User: The target is an ArsR family transcriptional regulator from Ignicoccus.

Target sequence: MGTDKTRTWRSRPLAFMIYNLITAKGSVKLSELQESLSYVPPFKDAGISKTELLKALMYLELNGLVHVRRDRSDYIITLLEKAPSQS

Starting nanobody, numbered sequentially along the chain: QVQLQESGGGLVQAGGSLRLSCAASAAIGIRLNMGWYRQAPGKERAAAAAATFERVGFAADSVKGRFTISRDNAKNTVYLQMNSLKPEDTAVYYCAAADPGLFDALYWGQGTQVTVSS

Predicted structure:
Amino acid sequence: MGTDKTRTWRSRPLAFMIYNLITAKGSVKLSELQESLSYVPPFKDAGISKTELLKALMYLELNGLVHVRRDRSDYIITLLEKAPSQS
Amino acid sequence: QVQLQESGGGLVQAGGSLRLSCAASAAIGIRLNMGWYRQAPGKERAAAAAATFERVGFAADSVKGRFTISRDNAKNTVYLQMNSLKPEDTAVYYCAAADPGLFDALYWGQGTQVTVSS
């Protein structure tokens, strides 16, 4: 069947979608991110689990793009600049 | 295709120190960003410290000034020096690695127990 159906559906990895949302806001809570994604295909009907979100965030964090910090019963994700001193 | 081997965990009294090591097996030329995550009982896994291949690093606020991450890139090995240990640091510590050139490529070690007694 159509190979481009998979590309259209998953043309952008989850981590990339999440990063784009974070860059728009500068920082975001995990609960806010999970809610925002629940309105976006492909997650609109099925949602996205906290476990899947945390895995994608850990990938971004290891690559130096975000920092994930626990805040009471939630997480706060902040954007990291790899070379912020080059202003 | 990346395997991670952790070592250095154990039992230590509060105020003590431990040094964790994690060696990555990877193809020649693979540049891994590596770090340490920890999972305390009843909690979710969270970062302790990480460093990119270029040694740009961070540490969680709860461990800043006490934990130091370093790496030996010739050996694809990352180290976590843990000083002034507290009972709250008790957790399973997992080595983690990411390949920035391969989408969603995230690898985990099997974990090493660190127990800090009061």
């Amino acid at each position: 069947m159509g190979t481009d159906k998979t590309r259209t559906w998953r043309s952008r990895p989850l981590a990339f979608m999440i990063y784009n949302l974070i860059t728009a806001k500068g920082s975001v809570k995990l609960s806010e991110l999970q809610e925002s994604l629940s309105y976006v295909p492909p997650f609109k009907d099925a949602g996205i689990s906290k476990t899947e979100l945390l895995k994608a965030l850990m990938y971004l964090e290891l690559n130096g793009l975000v920092h994930v910090r626990r805040d009471r019963s939630d997480y706060i994700i902040t954007l990291l600049e790899k070379a912020p001193s080059q202003s | 295709q990346v395997q991670l081997q952790e070592s250095g965990g154990g039992l230590v009294q509060a105020g003590g120190s431990l040094r964790l090591s994690c060696a990555a097996s990877a193809a020649i030329g693979i540049r891994l960003n590596m770090g340490w995550y920890r999972q305390a009982p009843g909690k979710e896994r969270a970062a302790a410290a990480a460093a990119t291949f270029e040694r740009v690093g961070f540490a969680a606020d709860s461990v800043k000034g006490r934990f130091t991450i370093s790496r030996d890139n010739a050996k694809n090995t990352v180290y976590l020096q843990m000083n002034s240990l507290k009972p709250e640091d008790t957790a399973v510590y997992y080595c983690a690695a990411a390949d920035p050139g391969l989408f969603d490529a995230l690898y985990w070690g099997q974990g090493t127990q660190v127990t800090v007694s009061s």

Model: Every structure and binding effect discussed here is computed, and none has been measured.

User: What does N33->T/F103->Y do to the nanobody?

Model: It is expected to hurt badly. In the starting binder, N33 in CDR1 rests against target L62 and N63 and hydrogen bonds to N63, while F103 in CDR3 only grazes target Y59. The shorter threonine may not reach N63, but the mutant has no reliable pose, and either change could be responsible. The starting sequence remains the working design.

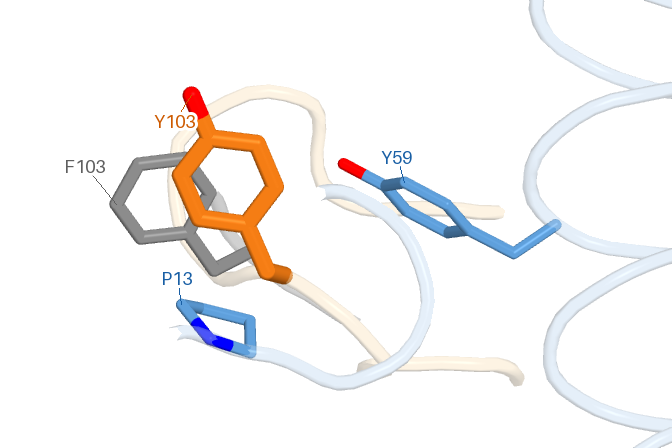
F103->Y near target P13 and Y59, with the old side chain gray, the new one orange and target residues blue. The close-ups each come from a single predicted structure, whose polar contacts are dashed; the discussion ignores those that don't recur across predictions.

User: How about F58->R/F103->W?

Model: The predicted effect is positive, and this mutant becomes the working design. Binder W103 lies against target P13, A15, F16, Y19 and Y59, a largely nonpolar patch that suits a broad ring. Beside it, binder D104 gains contact with P13 and hydrogen bonds to the backbone of target L14 and A15. In CDR2, R58 gives up the phenylalanine's packing on target E61 and H67 and merely brushes L80. The gain plausibly comes from CDR3, though neither change is tested alone.

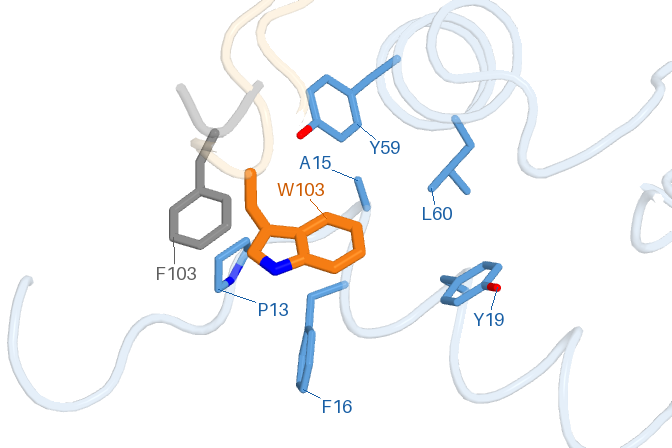
F103->W with target P13, A15, F16, Y19, Y59 and L60.

User: What happens with A98->Y/L102->K?

Model: This is a much poorer predicted binder, and it is dropped. Both changes are in CDR3, where A98 sits against target Y59 and L62 and the backbone of L102 hydrogen bonds to Y59. No dependable pose emerges. Tyrosine may be too large for the alanine's space, and lysine adds charge near a nonpolar surface.

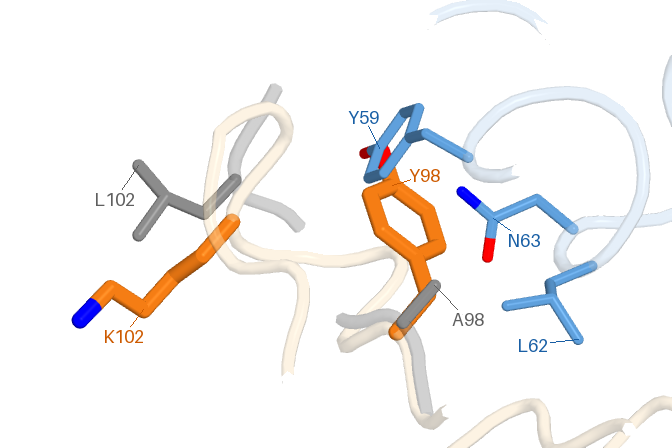
A98->Y/L102->K overlaid on the earlier pose, near target Y59, L62 and N63.

User: And A50->F/E54->G, both in CDR2?

Model: The pair is expected to help and is carried into the working design. Binder A50 hardly reaches target E61 and L62, whereas F50 packs against both, apparently filling a gap. Binder position 54 has no lasting contact before or after, though glycine could loosen the loop. Elsewhere, binder T52 gains a hydrogen bond to the backbone of target L62, binder R55 meets target L80, and binder L106 meets target M58. The ring is the more visible explanation, but the credit belongs to the pair.

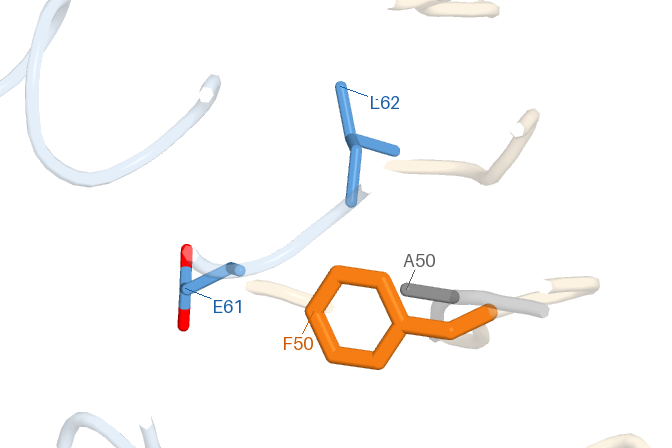
A50->F beside target E61 and L62.

User: What does the model make of A98->K/D104->L?

Model: The mutant is far less likely to bind, by the model, and is set aside. Lysine puts a long, charged chain where binder A98 fits against target Y59 and L62. Leucine cannot make the side-chain hydrogen bonds that binder D104 offers the backbone of target L14 and A15. Without a credible pose, it is unclear which matters.

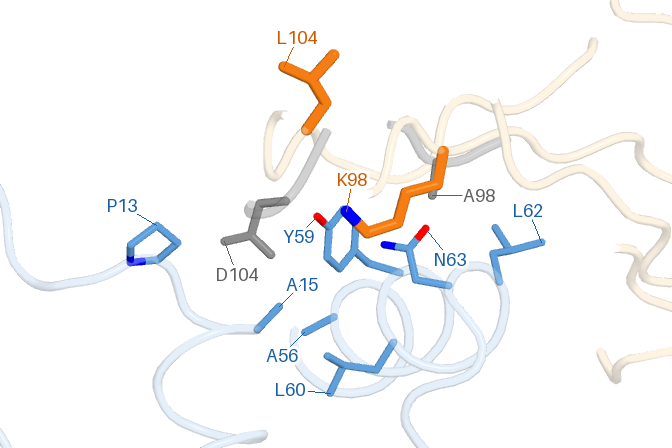
A98->K/D104->L overlaid on the earlier pose, near target P13, A15, Y59 and L62.

User: How does G35->L/T52->N fare?

Model: Its predicted effect is strongly negative, so the working design stands. Binder G35 in CDR1 just touches target L62, and T52 in CDR2 bonds to that residue's backbone while resting on target N63. The model cannot place the mutant with confidence. Leucine might crowd the space around L62, and asparagine might not reproduce the threonine hydroxyl's geometry.

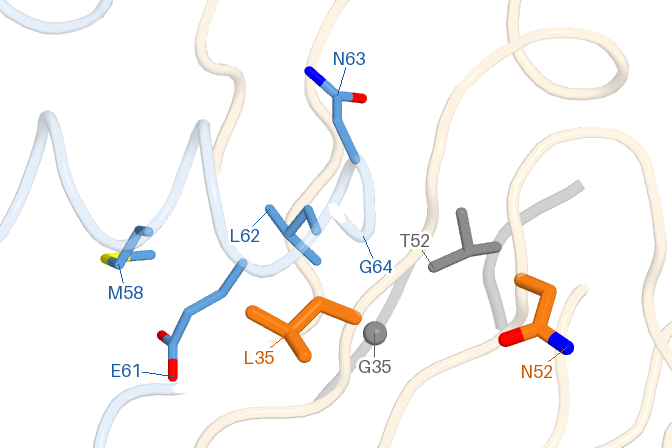
G35->L/T52->N overlaid on the earlier pose, near target M58, E61, L62 and N63.

User: What about F50->Y/D99->P?

Model: These changes are expected to hurt a great deal and are not kept. Binder F50 packs on target E61 and L62, and the backbone of binder D99 hydrogen bonds to target Y59. No trustworthy pose remains. Proline lacks a backbone NH and restricts the shape of CDR3, while tyrosine's hydroxyl may be awkward to bury. Either could account for the result.

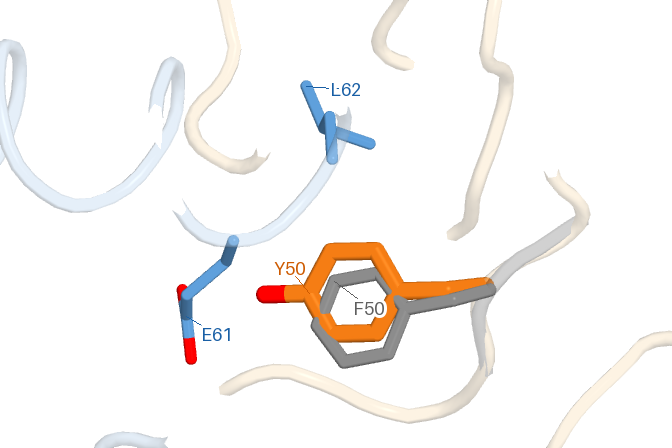
F50->Y overlaid on the earlier pose, beside target E61 and L62.

User: Suppose the changes are A97->Q/A98->Y.

Model: That gives a far poorer predicted binder, also discarded. At the start of CDR3, A97 grazes target L62, and A98 contacts both L62 and Y59. The mutant's placement is uncertain. Every mutant so far that enlarges binder A98 fares badly, which suggests a tight space, although each carries another change too.

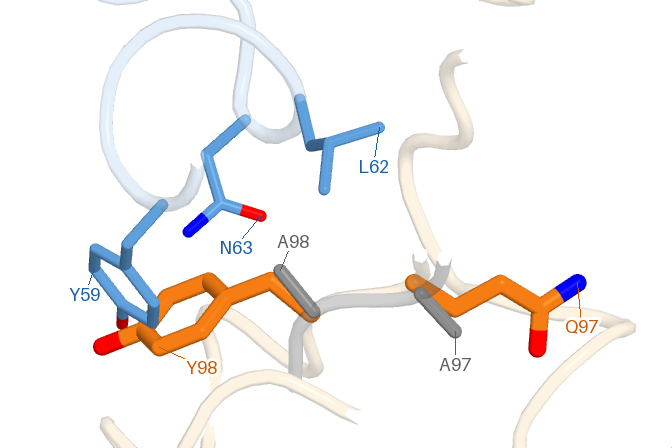
A97->Q/A98->Y overlaid on the earlier pose, near target Y59, L62 and N63.

User: What is the effect of R55->I/D104->W?

Model: The predicted effect is large and negative, and the working design is unchanged. Binder R55 hydrogen bonds to the backbone of target G64 and lies against G64 and L80, whereas isoleucine only skims G64 and A83. Binder W104 packs on target R12, A15, F16 and Y59, but the aspartate's bonds to L14 and A15 are gone. The added nonpolar contact apparently does not make up for what the pair disturbs.

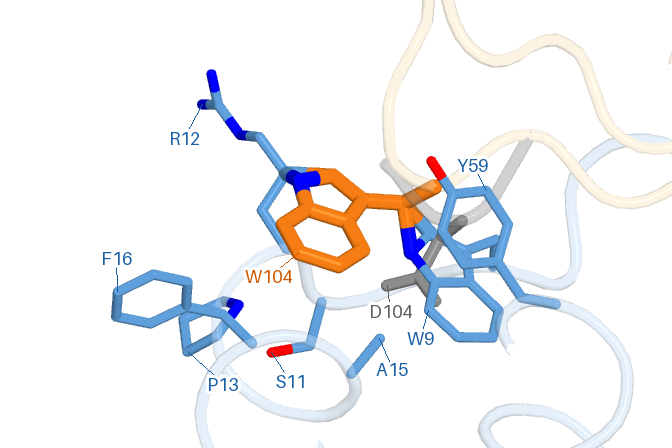
D104->W with target R12, A15, F16 and Y59, the old binder overlaid on the new pose.

User: And T52->L/P100->T?

Model: By the model, this mutant is much less likely to bind, so it is left behind. Leucine has no hydroxyl to continue binder T52's bond to the backbone of target L62. Binder P100 only brushes target Y59 and N63, but its rigidity may help shape CDR3. These are inferences, since no convincing pose is found.

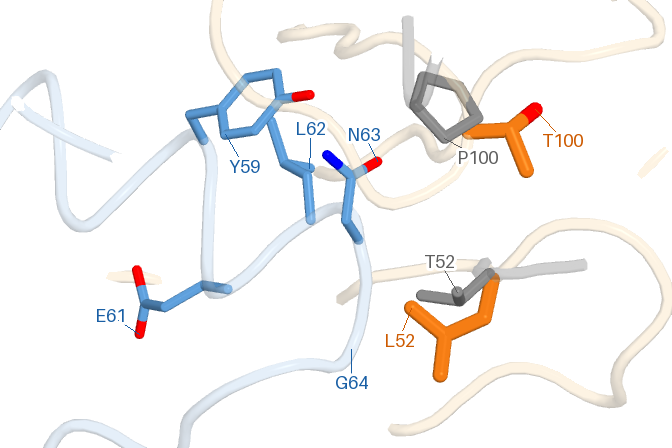
T52->L/P100->T overlaid on the earlier pose, near target Y59, L62 and N63.

User: How does F50->W/A96->R turn out?

Model: It is expected to hurt severely and is rejected. Binder W50 keeps contact with target E61 but loses L62, and binder R96 lies on target M58 instead of L62, where the alanine sits. The binder's framework suffers too: Y37 stops packing on target E61, E44 loses its hydrogen bond to target Y75, and R45 leaves target M58. The bulkier pair seems to push this face out of its close fit.

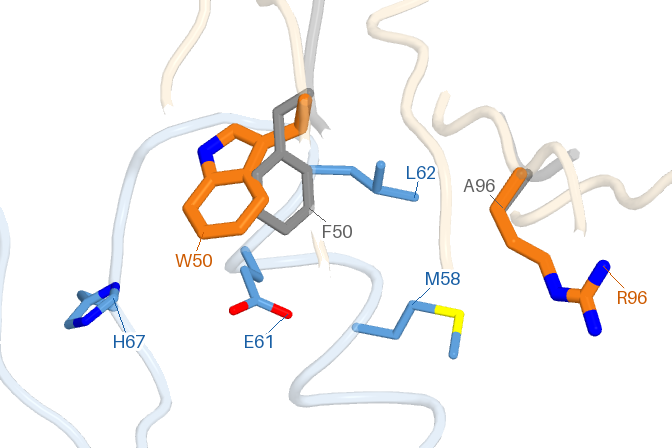
F50->W/A96->R with target M58, E61, L62 and H67.

User: What comes of R55->G/L106->Y?

Model: The result is a much poorer predicted binder, and neither change is kept. Glycine removes binder R55's hold on target G64 and L80, and binder T52 loses its bond to the backbone of target L62. In CDR3, L106 rests on target K55 and M58, while the tyrosine shifts to M58 and Y59. A loosened CDR2 is a reasonable explanation, though the tyrosine may contribute.

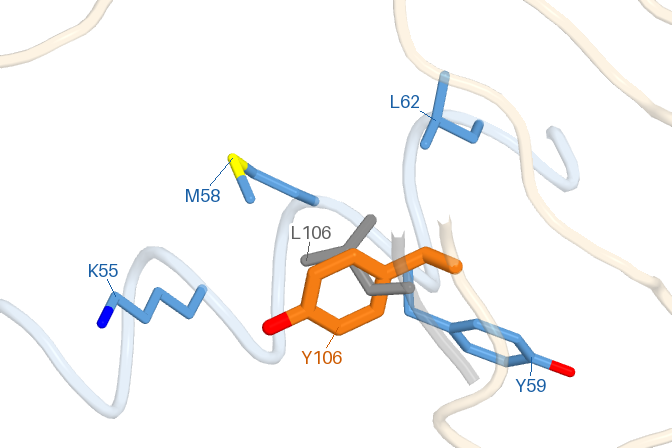
L106->Y among target K55, M58, Y59 and L62.

User: What about the adjacent changes D104->Q/A105->P?

Model: Their predicted effect is heavily negative, leaving the working design as it is. Binder D104 contacts target P13 and the backbone of L14 and A15, while binder A105 barely reaches target Y59. The mutant has no well-defined pose. Glutamine is longer than aspartate and uncharged, and proline may force an unsuitable bend in CDR3.

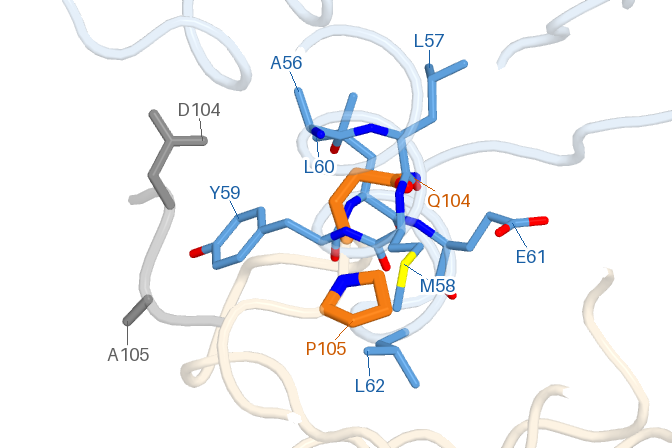
D104->Q/A105->P overlaid on the earlier pose, near target M58, Y59 and L62.

User: How does A97->G/L106->R compare?

Model: It is far less likely to bind, by the model, and is not adopted. Binder A97 has only a faint contact with target L62, but glycine could make the base of CDR3 floppier. Arginine replaces a leucine lying on target K55 and M58, so it may be repelled by that lysine. There is no reliable pose to check either idea against.

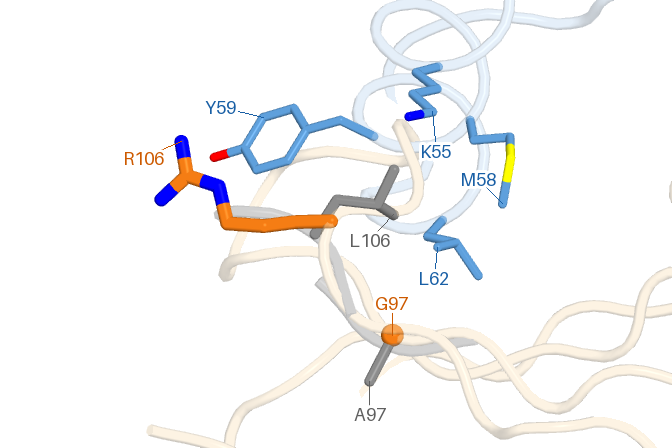
A97->G/L106->R overlaid on the earlier pose, near target K55, M58, Y59 and L62.

User: And F50->R/R55->Y?

Model: This pair is expected to hurt and is passed over. Binder R50 forms a salt bridge with target E61 but gives up the ring's contact with L62. Binder Y55 loses target G64 and L80 and only grazes Q86. Binder Y37 and R45 also lose their packing on target E61 and M58, and binder T52 loses its bond to target L62. The salt bridge seems too little to offset these losses.

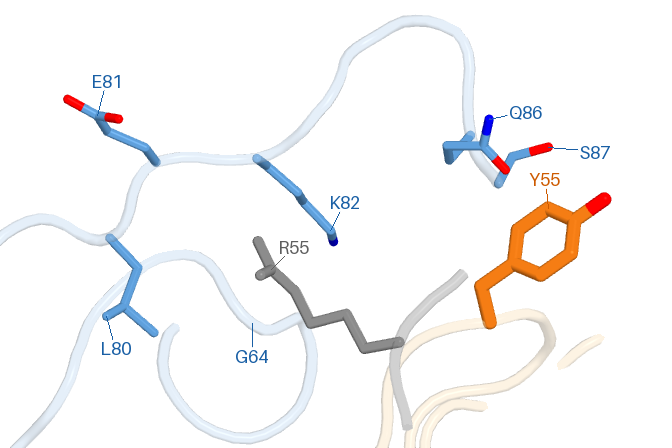
R55->Y with target G64, L80, E81 and Q86.

User: What does W103->F/D104->G do?

Model: It makes a better predicted binder, which becomes the working design. Binder F103 keeps only target F16 from the tryptophan's broad packing, and the aspartate's bonds disappear. Instead, binder G104 makes a backbone-to-backbone hydrogen bond with target S11, and the backbones of binder G101, F103 and G104 bond to target Y59. Binder D99 gains a backbone bond to target N63, and packing on target L62 is gained by binder N33 and lost by A96. Glycine's flexibility may let CDR3 settle into a shape better suited to backbone bonding, though the two changes are not separated.

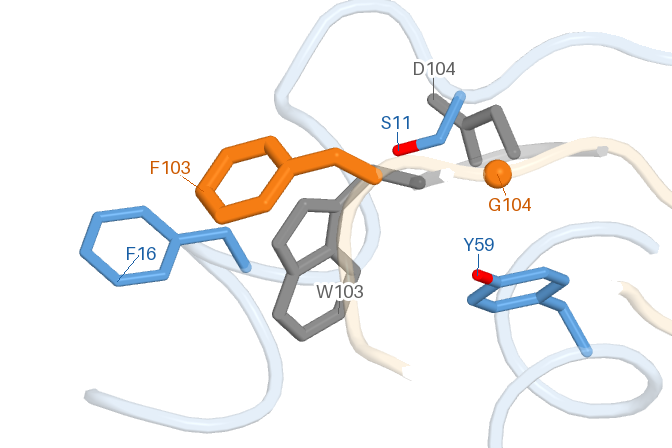
W103->F/D104->G with target S11, F16 and Y59, the old binder overlaid on the new pose.

User: What happens with A96->Y/F103->V?

Model: The predicted effect is sharply negative, so the mutant is dropped. Binder A96 lightly touches target M58 and L62, and binder F103 packs on target F16 and bonds through its backbone to Y59. The model finds no dependable placement. Tyrosine may overfill the space at 96, and valine may be too short to reach F16.

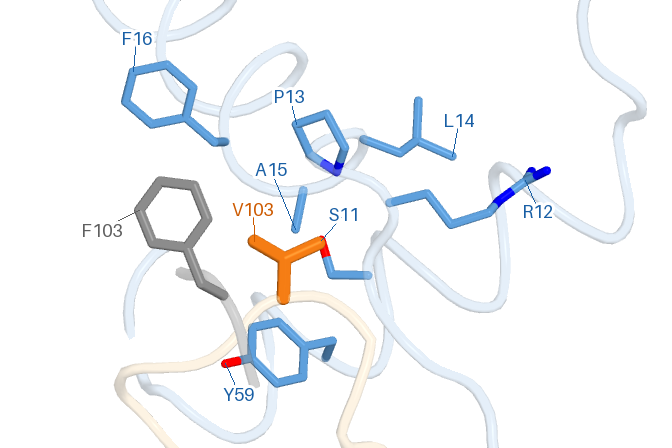
F103->V overlaid on the earlier pose, near target P13, A15, F16 and Y59.

User: How about G54->K/Y107->M?

Model: The mutant is less likely to bind, by the model, and the working design stays. Binder G54 skims target P84 and S85, while lysine finds no stable partner. Binder M107 packs on target T8 just as the tyrosine does. Binder L102 gains target A83, but binder T52 loses its hold on target L62 and N63, and binder R55 its bond to target G64. Those losses flank position 54, hinting that lysine disturbs CDR2.

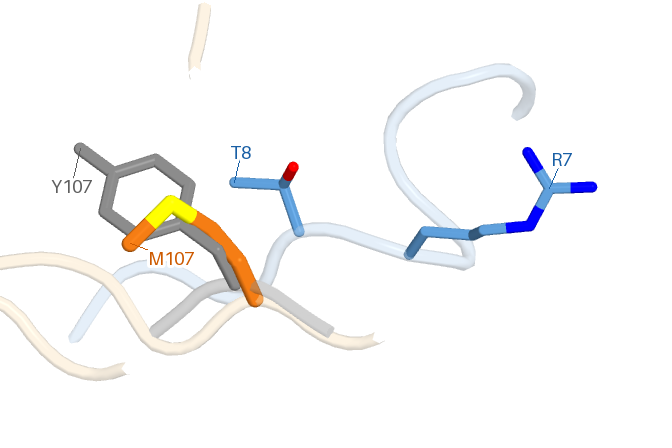
Y107->M beside target R7 and T8.

User: And A97->W/G104->A?

Model: This is expected to hurt greatly and is not kept. Tryptophan adds considerable bulk where binder A97 just touches target L62. Alanine may restrict the backbone shape that lets binder G104 bond to target S11 and Y59. With no credible pose, the cause could be either change or both.

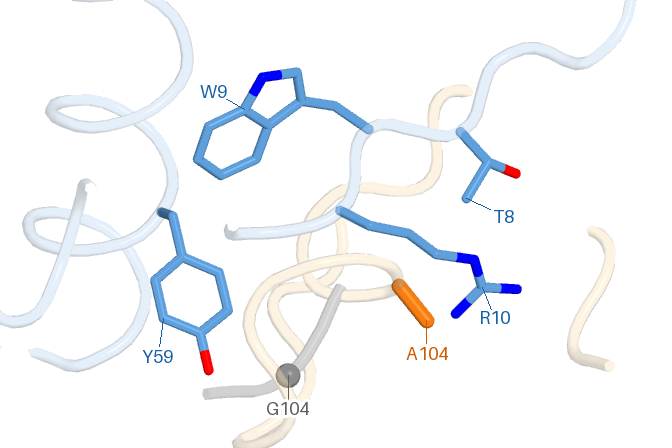
G104->A overlaid on the earlier pose, near target T8, W9, R10 and Y59.

User: Which design is best overall?

Model: It is the working design carrying A50->F/E54->G/F58->R/D104->G, with position 103 back at its original phenylalanine. It is a far better predicted binder than the start, and its interface is modelled with confidence.

Final sequence: QVQLQESGGGLVQAGGSLRLSCAASAAIGIRLNMGWYRQAPGKERAAAAFATFGRVGRAADSVKGRFTISRDNAKNTVYLQMNSLKPEDTAVYYCAAADPGLFGALYWGQGTQVTVSS

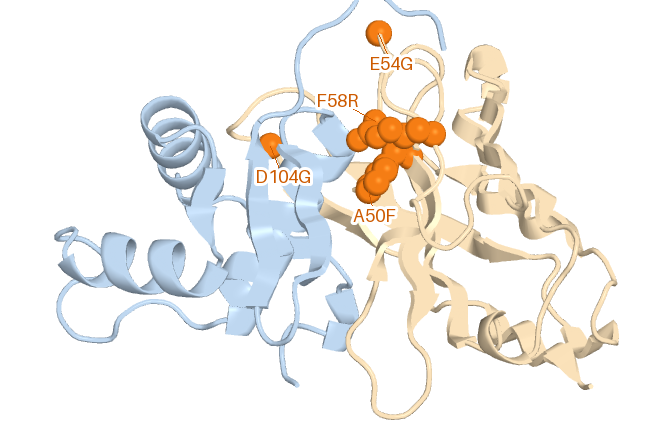
The whole final complex, with the target pale blue, the binder pale orange and side chains that differ from the start as orange spheres.

User: What does this target want from a binder?

Model: The predictions favor a close fit around the target's helical stretch from M58 to N63. On the binder, F50 and Y37 cover L62 with aromatic rings, and small A98 sits against Y59 and L62. Polar binder side chains secure the edges: N33 bonds to target N63, Y37 to E61, T52 to the backbone of L62, and R55 to the backbone of G64 and E81. Binder E44 pairs with target K50 and Y75.

They also favor a CDR3 that bonds through its backbone. Binder D99, G101, F103 and G104 converge on target Y59, while binder G104, L106 and W108 pair with the backbone of target S11, W9 and R7. Nonpolar binder side chains complete the fit, with L102 and F103 on target F16 and L106 on target W9, K55, M58 and Y59.

They disfavor bulk at binder positions 35 and 96 to 98, proline at 99 or 105, and replacing F50, T52, R55, L106 or the glycines at 54 and 104. Every mutant combines two changes, so these preferences are patterns across pairs, and the effect of any single change remains uncertain.